# Substitutions in a nanobody against the toxin RelE

The starting design is a 120-residue nanobody (VHH) modelled against RelE, the toxin of a bacterial addiction module. Every structure and every effect on binding described here comes from computation, not experiment.

Target sequence: MKYEIITTNAFKKGLKTAKKRGKDLQKLTGIVETLAQDKQLSAKHKDHALTGNYANTRECHIEPDWLLIYERIEDQLVLILLNTGSHSDLF

Starting nanobody: DVQLVESGGGLVQAGGSLRLSCAASGFTFSRYVMYWGRQAPGKGREWVSDITPIARYIYYASSVKGRFTISRDNAKNTLYLQMNNLKPEDTALYYCVKDAYWRRPEDEVWGQGTQVTVSS

Predicted complex (target, then binder):
């Protein structure tokens, strides 16, 4: 892995909620591993930069209404998992 | 060996302030999420606040938001917690914590704690 992976408390809570909803956590793990290797996600994940209050962050879709908010910090070689959940959970 | 040494606790009247410090060694401080936890008498441990490696993202428990401020000085390997408008329910042993990388929960390290006591 090129990046070490860290999480926030918000992400940990979002992951716990996803597990309670019966989401397939292997989908999340696969995306996180791809990002930590500095590889491009396939187009279906709609990976894109966020703007405004979320400058410096990216969003991708694990499923159509299951999002991952993250940032790579290049000079620290760290991938931060900032939040996860539905659009309603996060916005 | 990872060492986390908290200081700055004490007895303070309600409405008062304290500043906690945590001296960290034995790991690359600047690469980890750091957080403060606390444990009130007879209660479980509670997460209070965390701060990301370059301090870009900071989160607080709702019970302390607006009153507590977490910060870090990566050049000094030191974590801080400024506690203002203290309340009796803030009485607890306060711990500095080195968070683990994702899916490595055994790498989390807790310090010995510093006691904060808030009198009414």
């Amino acid at each position: 892995m090129k990046y070490e992976i860290i999480t926030t408390n918000a992400f940990k809570k979002g992951l716990k909620t996803a597990k309670k909803r019966g989401k397939d956590l292997q989908k999340l793990t696969g995306i996180v591993e791809t990002l930590a290797q500095d590889k491009q996600l396939s187009a279906k994940h709609k990976d894109h930069a966020l703007t405004g209050n979320y400058a410096n962050t990216r969003e991708c879709h694990i499923e159509p209404d299951w999002l991952l908010i993250y940032e790579r910090i290049e000079d620290q070689l760290v991938l931060i998992l900032l939040n996860t959940g539905s659009h309603s959970d996060l916005f | 060996d990872v060492q986390l040494v908290e200081s700055g606790g004490g007895l303070v009247q309600a409405g008062g302030s304290l500043r906690l410090s945590c001296a960290a060694s034995g790991f690359t401080f600047s690469r980890y999420v750091m957080y403060w936890g606390r444990q009130a008498p007879g209660k479980g441990r509670e997460w209070v606040s965390d701060i990301t490696p370059i301090a870009r993202y900071i989160y607080y428990a709702s019970s302390v938001k607006g009153r507590f401020t977490i910060s870090r000085d990566n050049a000094k390997n030191t974590l801080y917690l400024q506690m203002n408008n203290l309340k009796p329910e803030d009485t607890a042993l306060y711990y500095c914590v080195k968070d683990a990388y994702w899916r490595r929960p055994e790498d989390e390290v807790w310090g010995q704690g510093t006691q904060v006591t808030v009198s009414s």

Numbering is sequential along each chain, not by an antibody scheme. Target residues are labelled as such or as RelE's; all others belong to the nanobody.

The nanobody lies across RelE's strands. In CDR3, W102 makes a backbone-to-backbone hydrogen bond with target I5, Y101 rests on target E4 and I6, and D99 forms a salt bridge with target K12. CDR2 covers target I73, I80 and L82, while R56 and Y57 engage target E71. V33 and P53 also meet target I6, R31 reaches target Q76, and D50 and framework W47 sit against target N9.

## 1. R31→K + Y101→A

R31 in CDR1 hydrogen-bonds to the backbone of target Q76, and Y101 covers target E4 and I6. The mutant is predicted to impair binding and is dropped. K31 lies against target Q76 and V78 without the hydrogen bond, while A101 only grazes target E4 and I5. Either the missing bond or the missing ring could be responsible.

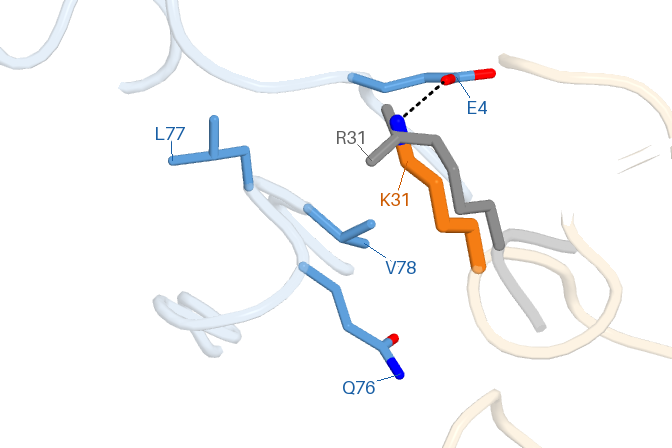
R31→K near target E4, Q76, L77 and V78, with the old side chain gray, the new one orange and target residues blue. Here and below, any dashes link polar atoms that lie close in one sampled model; some don't hold up in repeat predictions, and the text doesn't count them.

## 2. S30→Y + W102→L

S30 brushes target Q76, while W102 spreads over target I5, T7, T29, V32 and L81. The pair is predicted to be harmless, but brings no gain and is not kept. Y30 leans on target Q76. L102 retains only target I5, including the backbone bond. That bond may matter more than the large ring, or Y30 may compensate.

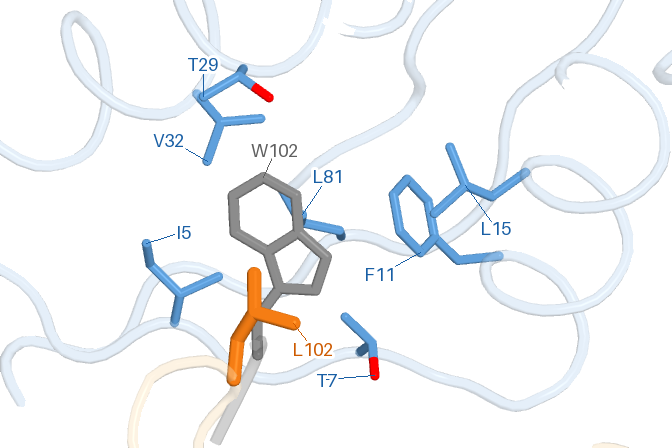
W102→L among target I5, T7, T29, V32 and L81.

## 3. S30→E + D50→T

S30 sits at the margin by target Q76, and D50 in CDR2 hydrogen-bonds to the backbone of target N9. The calculation strongly disfavors this mutant. No reliable pose emerges, so contacts cannot show which substitution is responsible.

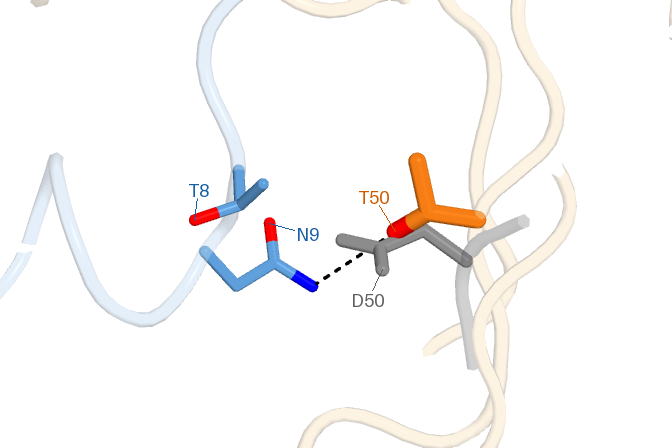
D50→T beside target T8 and N9.

## 4. T52→L + Y57→K

T52 touches target I80. Y57 lies on target T57, I80 and L82 and hydrogen-bonds to target E71. The mutant comes out level in the prediction, and the parent sequence stays. In a shifted pose, L52 adds target I6 and K57 forms a salt bridge with target E71, while R56 loses its own. Gains and losses plausibly cancel.

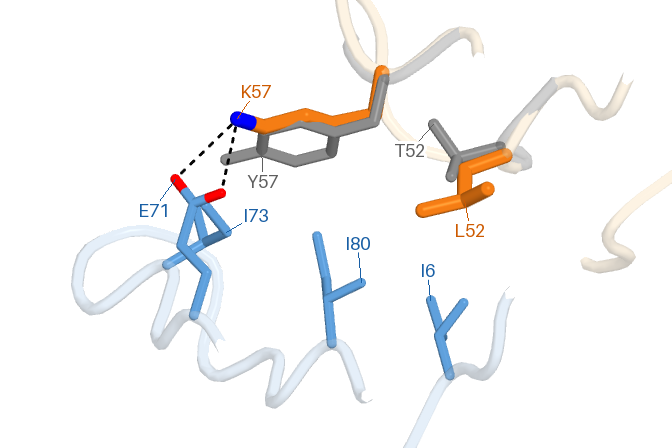
T52→L and Y57→K near target I6, E71, I73 and I80, with the old binder overlaid on the new pose.

## 5. I54→S

I54 in CDR2 rests against target I73. Serine underperforms in silico and is discarded. It finds no lasting contact, and new hydrogen bonds from R56 and Y57 do not make up the difference. The hydrophobic side chain of target I73 probably needs a nonpolar partner long enough to reach it.

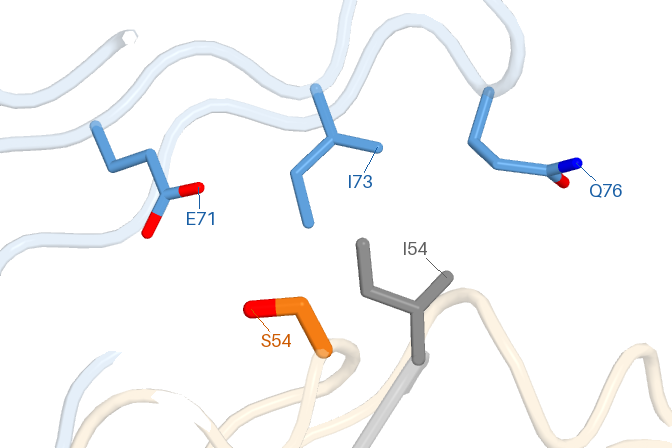
I54→S near target E71, I73 and Q76.

## 6. D50→T

D50, bonded to the backbone of target N9, now changes alone. The substitution is predicted to impair binding severely. Again the complex has no dependable pose, so this change is enough to account for mutant 3. Target N9 begins a helix, where exposed backbone NH groups welcome a carboxylate, and neutral threonine may be a poor substitute.

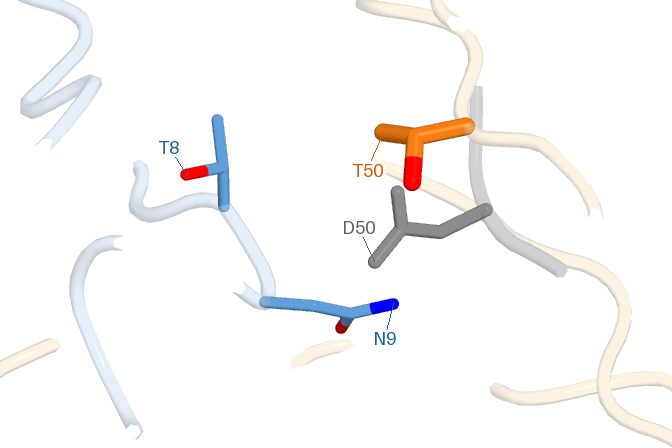
D50→T with target T8 and N9.

## 7. S30→A + R31→K

S30 skims target Q76, and R31 bonds to that residue's backbone. Predicted binding is essentially unchanged, and neither substitution is adopted. K31 makes little contact, but the backbone of A30 hydrogen-bonds to target Q76. This points toward Y101→A as the liability in mutant 1, although A30 could be masking a cost of lysine.

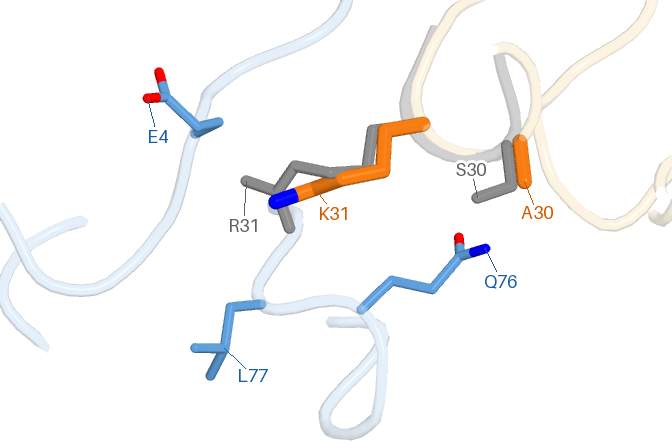
S30→A and R31→K near target E4, Q76 and L77.

## 8. R103→H

R103 in CDR3 makes only glancing contact with target T29. Histidine is predicted to improve binding and enters the parent sequence. H103 is just as peripheral, brushing target I5 and E33, so the contacts do not explain the gain.

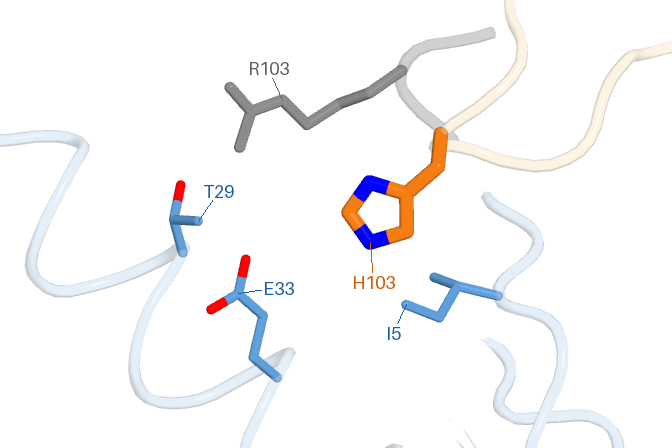
R103→H near target I5, T29 and E33.

## 9. P53→A

P53 in CDR2 sits against target I6. Alanine comes out far behind in the prediction. The model yields no trustworthy placement. Because proline restricts the backbone, it may hold CDR2 in a shape that fits the strands, besides supplying a nonpolar contact.

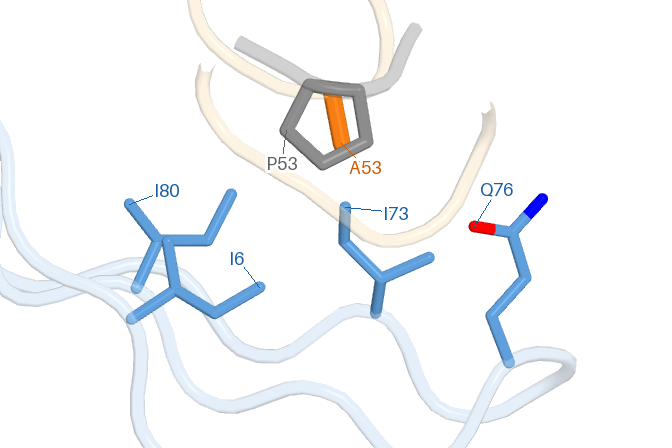
P53→A among target I6, I73, Q76 and I80.

## 10. V33→W + D50→N

V33 in CDR1 contacts target I6, and D50 holds the backbone of target N9. The pair is predicted to be very harmful. There is no reliable pose to inspect. Tryptophan may be too bulky, and asparagine removes the charge just as threonine does, but their effects cannot be separated.

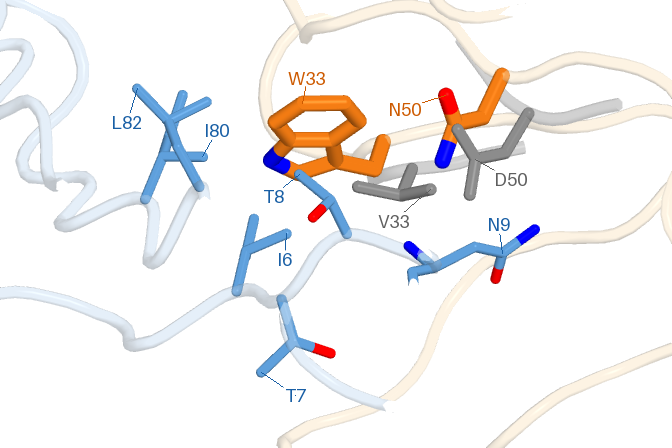
V33→W and D50→N near target I6, T8, N9, I80 and L82.

## 11. R56→K

R56 lies against target N56 and forms a salt bridge with target E71. The calculation is indifferent to the change, so arginine stays. K56 preserves the salt bridge and hydrogen-bonds to the backbone of target A55. Either long, positive side chain appears to serve.

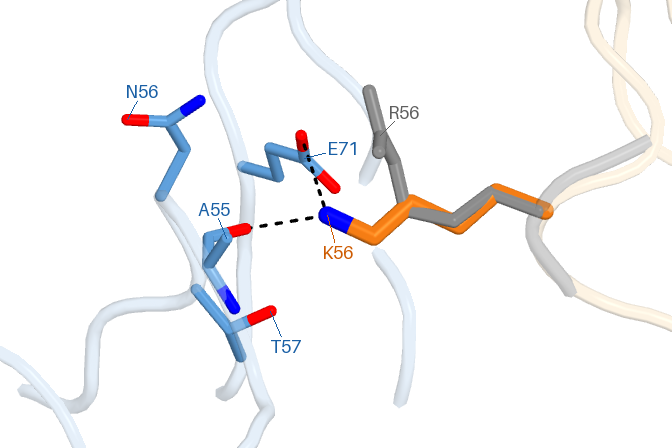
R56→K beside target A55, N56, T57 and E71.

## 12. Y57→F + D99→Q

Y57 contacts target T57 and L82 and hydrogen-bonds to target E71, while D99 pairs with target K12. This mutant outperforms the parent sequence in silico, and both substitutions carry forward.

F57 gives up the hydrogen bond but adds target Y54. Q99 trades the salt bridge for a hydrogen bond to target K12, touches target I6 and bonds to the backbone of target T7. D50 also gains contacts with target T8 and N9, though P53 leaves target I6. Broader aromatic packing, glutamine's longer reach, or both may be at work.

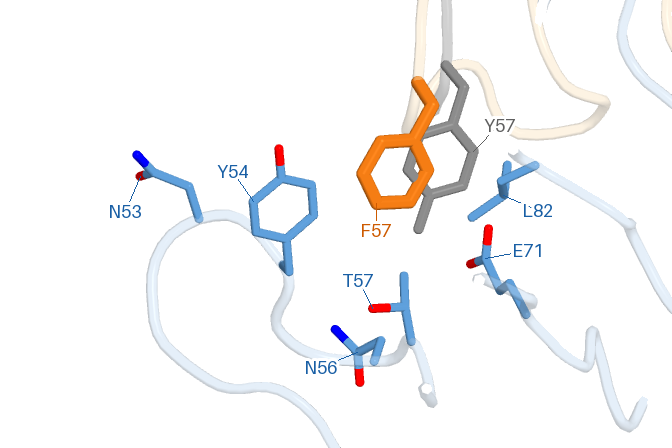
Y57→F among target Y54, T57, E71 and L82.

## 13. Y101→N + H103→V

Y101 covers target E4 and I6, and H103 lightly touches target M1, I5 and E33. The mutant is heavily disfavored by the calculation. N101 hydrogen-bonds to target E4 and the backbone of target I5 but leaves target I6, and V103 has no stable partner. New polar bonds seem not to replace the ring's packing, although valine may share the blame.

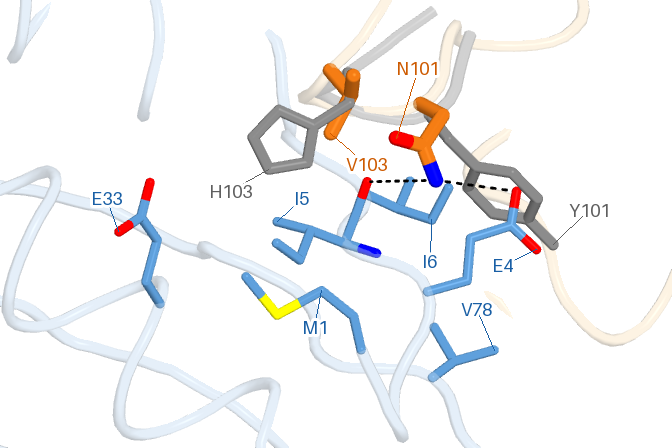
Y101→N and H103→V near target M1, E4, I5, I6 and E33.

## 14. Y32→F + Y35→H

In the parent sequence, Y32 rests on target I6 and Y35 on target N9. Together these CDR1 substitutions are predicted to be harmful. F32 keeps its contact and H35 hydrogen-bonds to target N9, but I54 loses target I73 and Q99 loses its bond to target K12. These indirect losses may explain the result.

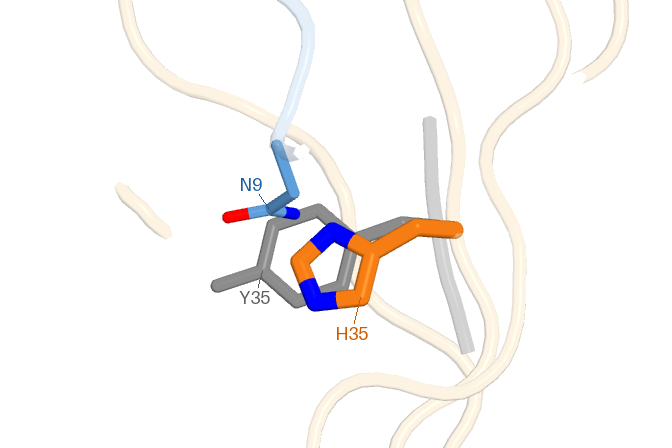
Y35→H beside target N9.

## 15. Q99→E + H103→D

Q99 engages target I6, T7 and K12, while H103 hovers by target M1, I5 and E33. The mutant underperforms by a wide margin in silico. It cannot be placed with confidence. Glutamate lacks glutamine's hydrogen-bond donor, and aspartate might repel target E33, but both explanations are conjecture.

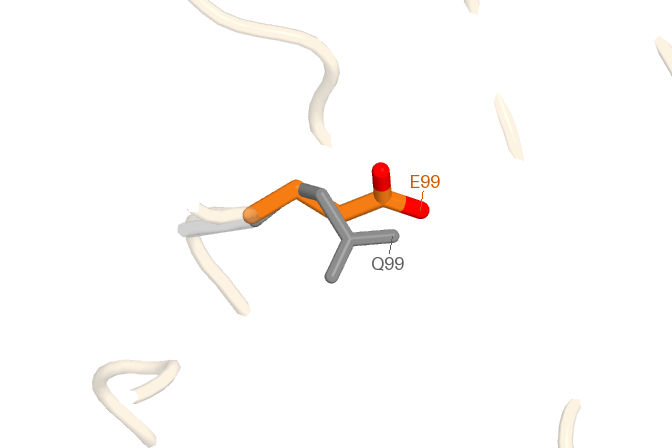
Q99→E with the old binder overlaid on the new pose and no target residue close enough to draw.

## 16. I54→L + F57→W

I54 meets target I73, and F57 lies on target Y54, T57, E71 and L82. The pair comes out ahead in the prediction and joins the parent sequence. L54 keeps target I73, which P53 now also touches. W57 retains target Y54, T57 and L82 without target E71. A closer nonpolar fit is plausible, but neither substitution can be credited alone.

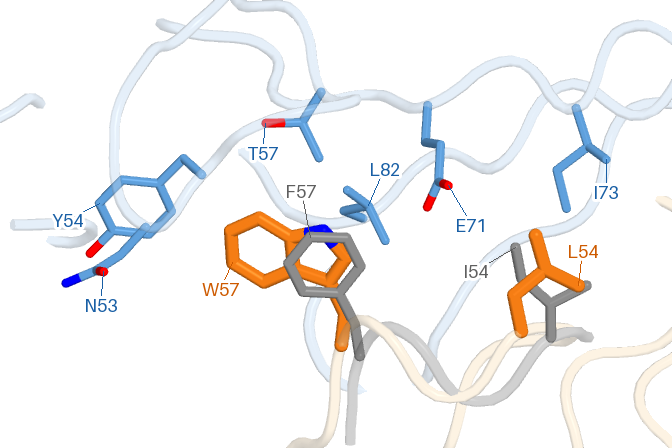
I54→L and F57→W near target Y54, T57, E71, I73 and L82.

## 17. V33→L

V33 now contacts target I6 and T8. Leucine is favored by the calculation and is kept. L33 has the same partners, while P53 regains target I6 and W102 regains target V32. Y32, Y35 and W47 each lose a contact. One extra carbon probably fills the space over the strand more snugly.

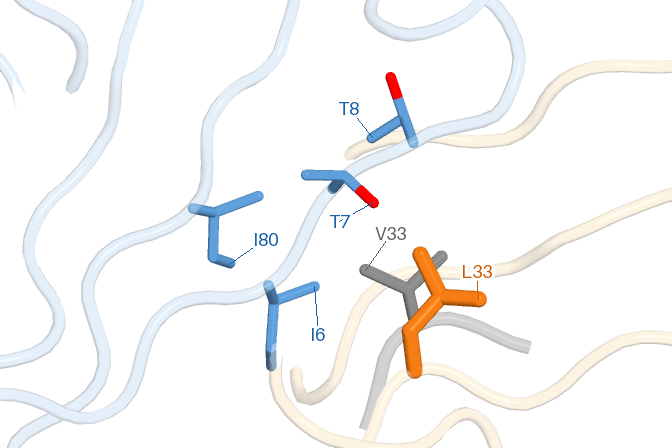
V33→L against target I6, T7, T8 and I80.

## 18. Y32→Q + W102→P

Y32 only grazes target I6. W102 bonds to the backbone of target I5 and lies against target I5, V32 and L81. The mutant is predicted to impair binding greatly. Q32 hardly reaches target E4, P102 touches only target I5, and Y101 slips off target I6. Proline has no backbone NH and loses the bond that leucine preserves in mutant 2. That is a likely cause, though Q32 may contribute.

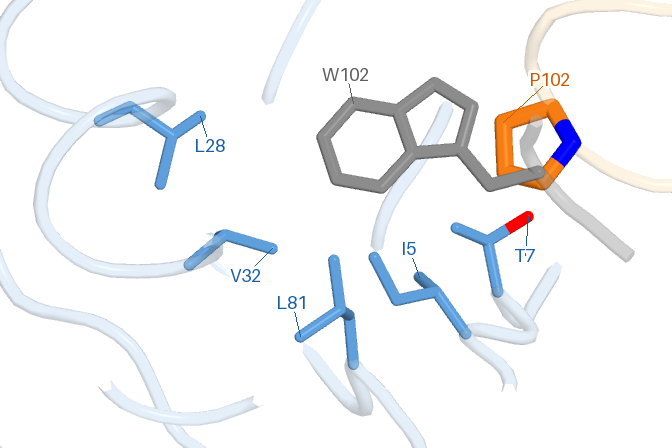
W102→P among target I5, T7, L28, V32 and L81.

## 19. Y101→E

Y101 lies across target E4 and I6. Glutamate falls far behind the parent sequence in the prediction. E101 merely brushes target I5, and a new salt bridge from R31 to target E4 does not compensate. Repulsion from target E4 may add to the cost, but lost ring packing on target I6 is the feature shared with the alanine and asparagine mutants.

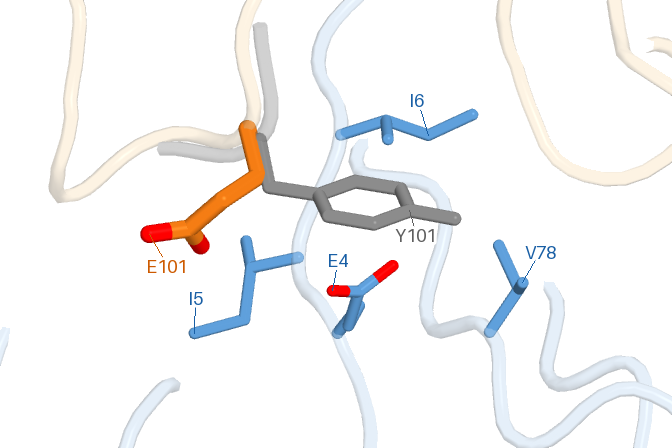
Y101→E near target E4, I5, I6 and V78.

## The final design and what RelE wants

The best design is mutant 17, carrying V33→L + I54→L + Y57→W + D99→Q + R103→H. It is predicted to bind far better than the start, and its interface is modelled with confidence.

Final nanobody: DVQLVESGGGLVQAGGSLRLSCAASGFTFSRYLMYWGRQAPGKGREWVSDITPLARWIYYASSVKGRFTISRDNAKNTLYLQMNNLKPEDTALYYCVKQAYWHRPEDEVWGQGTQVTVSS

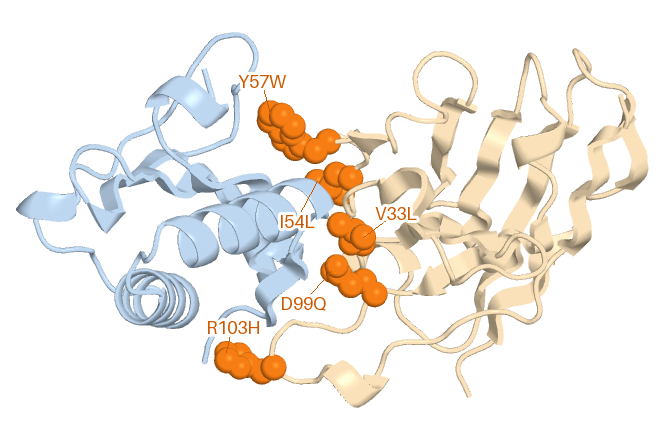
The final complex, with RelE pale blue, the nanobody pale orange and side chains that differ from the start as orange spheres.

Along RelE's first strand, the predictions favor backbone pairing with nonpolar cover. Position 102 should keep its backbone bond to target I5, with an aromatic ring at 101 and leucine at 33 over target I6. Aspartate at 50, facing the backbone of target N9, and proline at 53 both appear critical.

Across the neighboring strands, they favor an aliphatic residue at 54 against target I73, a large aromatic at 57 against target Y54 and L82, and arginine or lysine at 56 beside target E71. Glutamine at 99 reaches the backbone of target T7, although it, L54 and W57 are supported only by paired substitutions. Histidine at 103 is favored for unclear reasons, and positions 30 and 31 look comparatively tolerant.

The predictions argue against removing the carboxylate at 50, the proline at 53 or the ring at 101, and against a small polar residue at 54 or proline at 102. In the models, extra hydrogen bonds do not make up for lost packing at 54 or 101.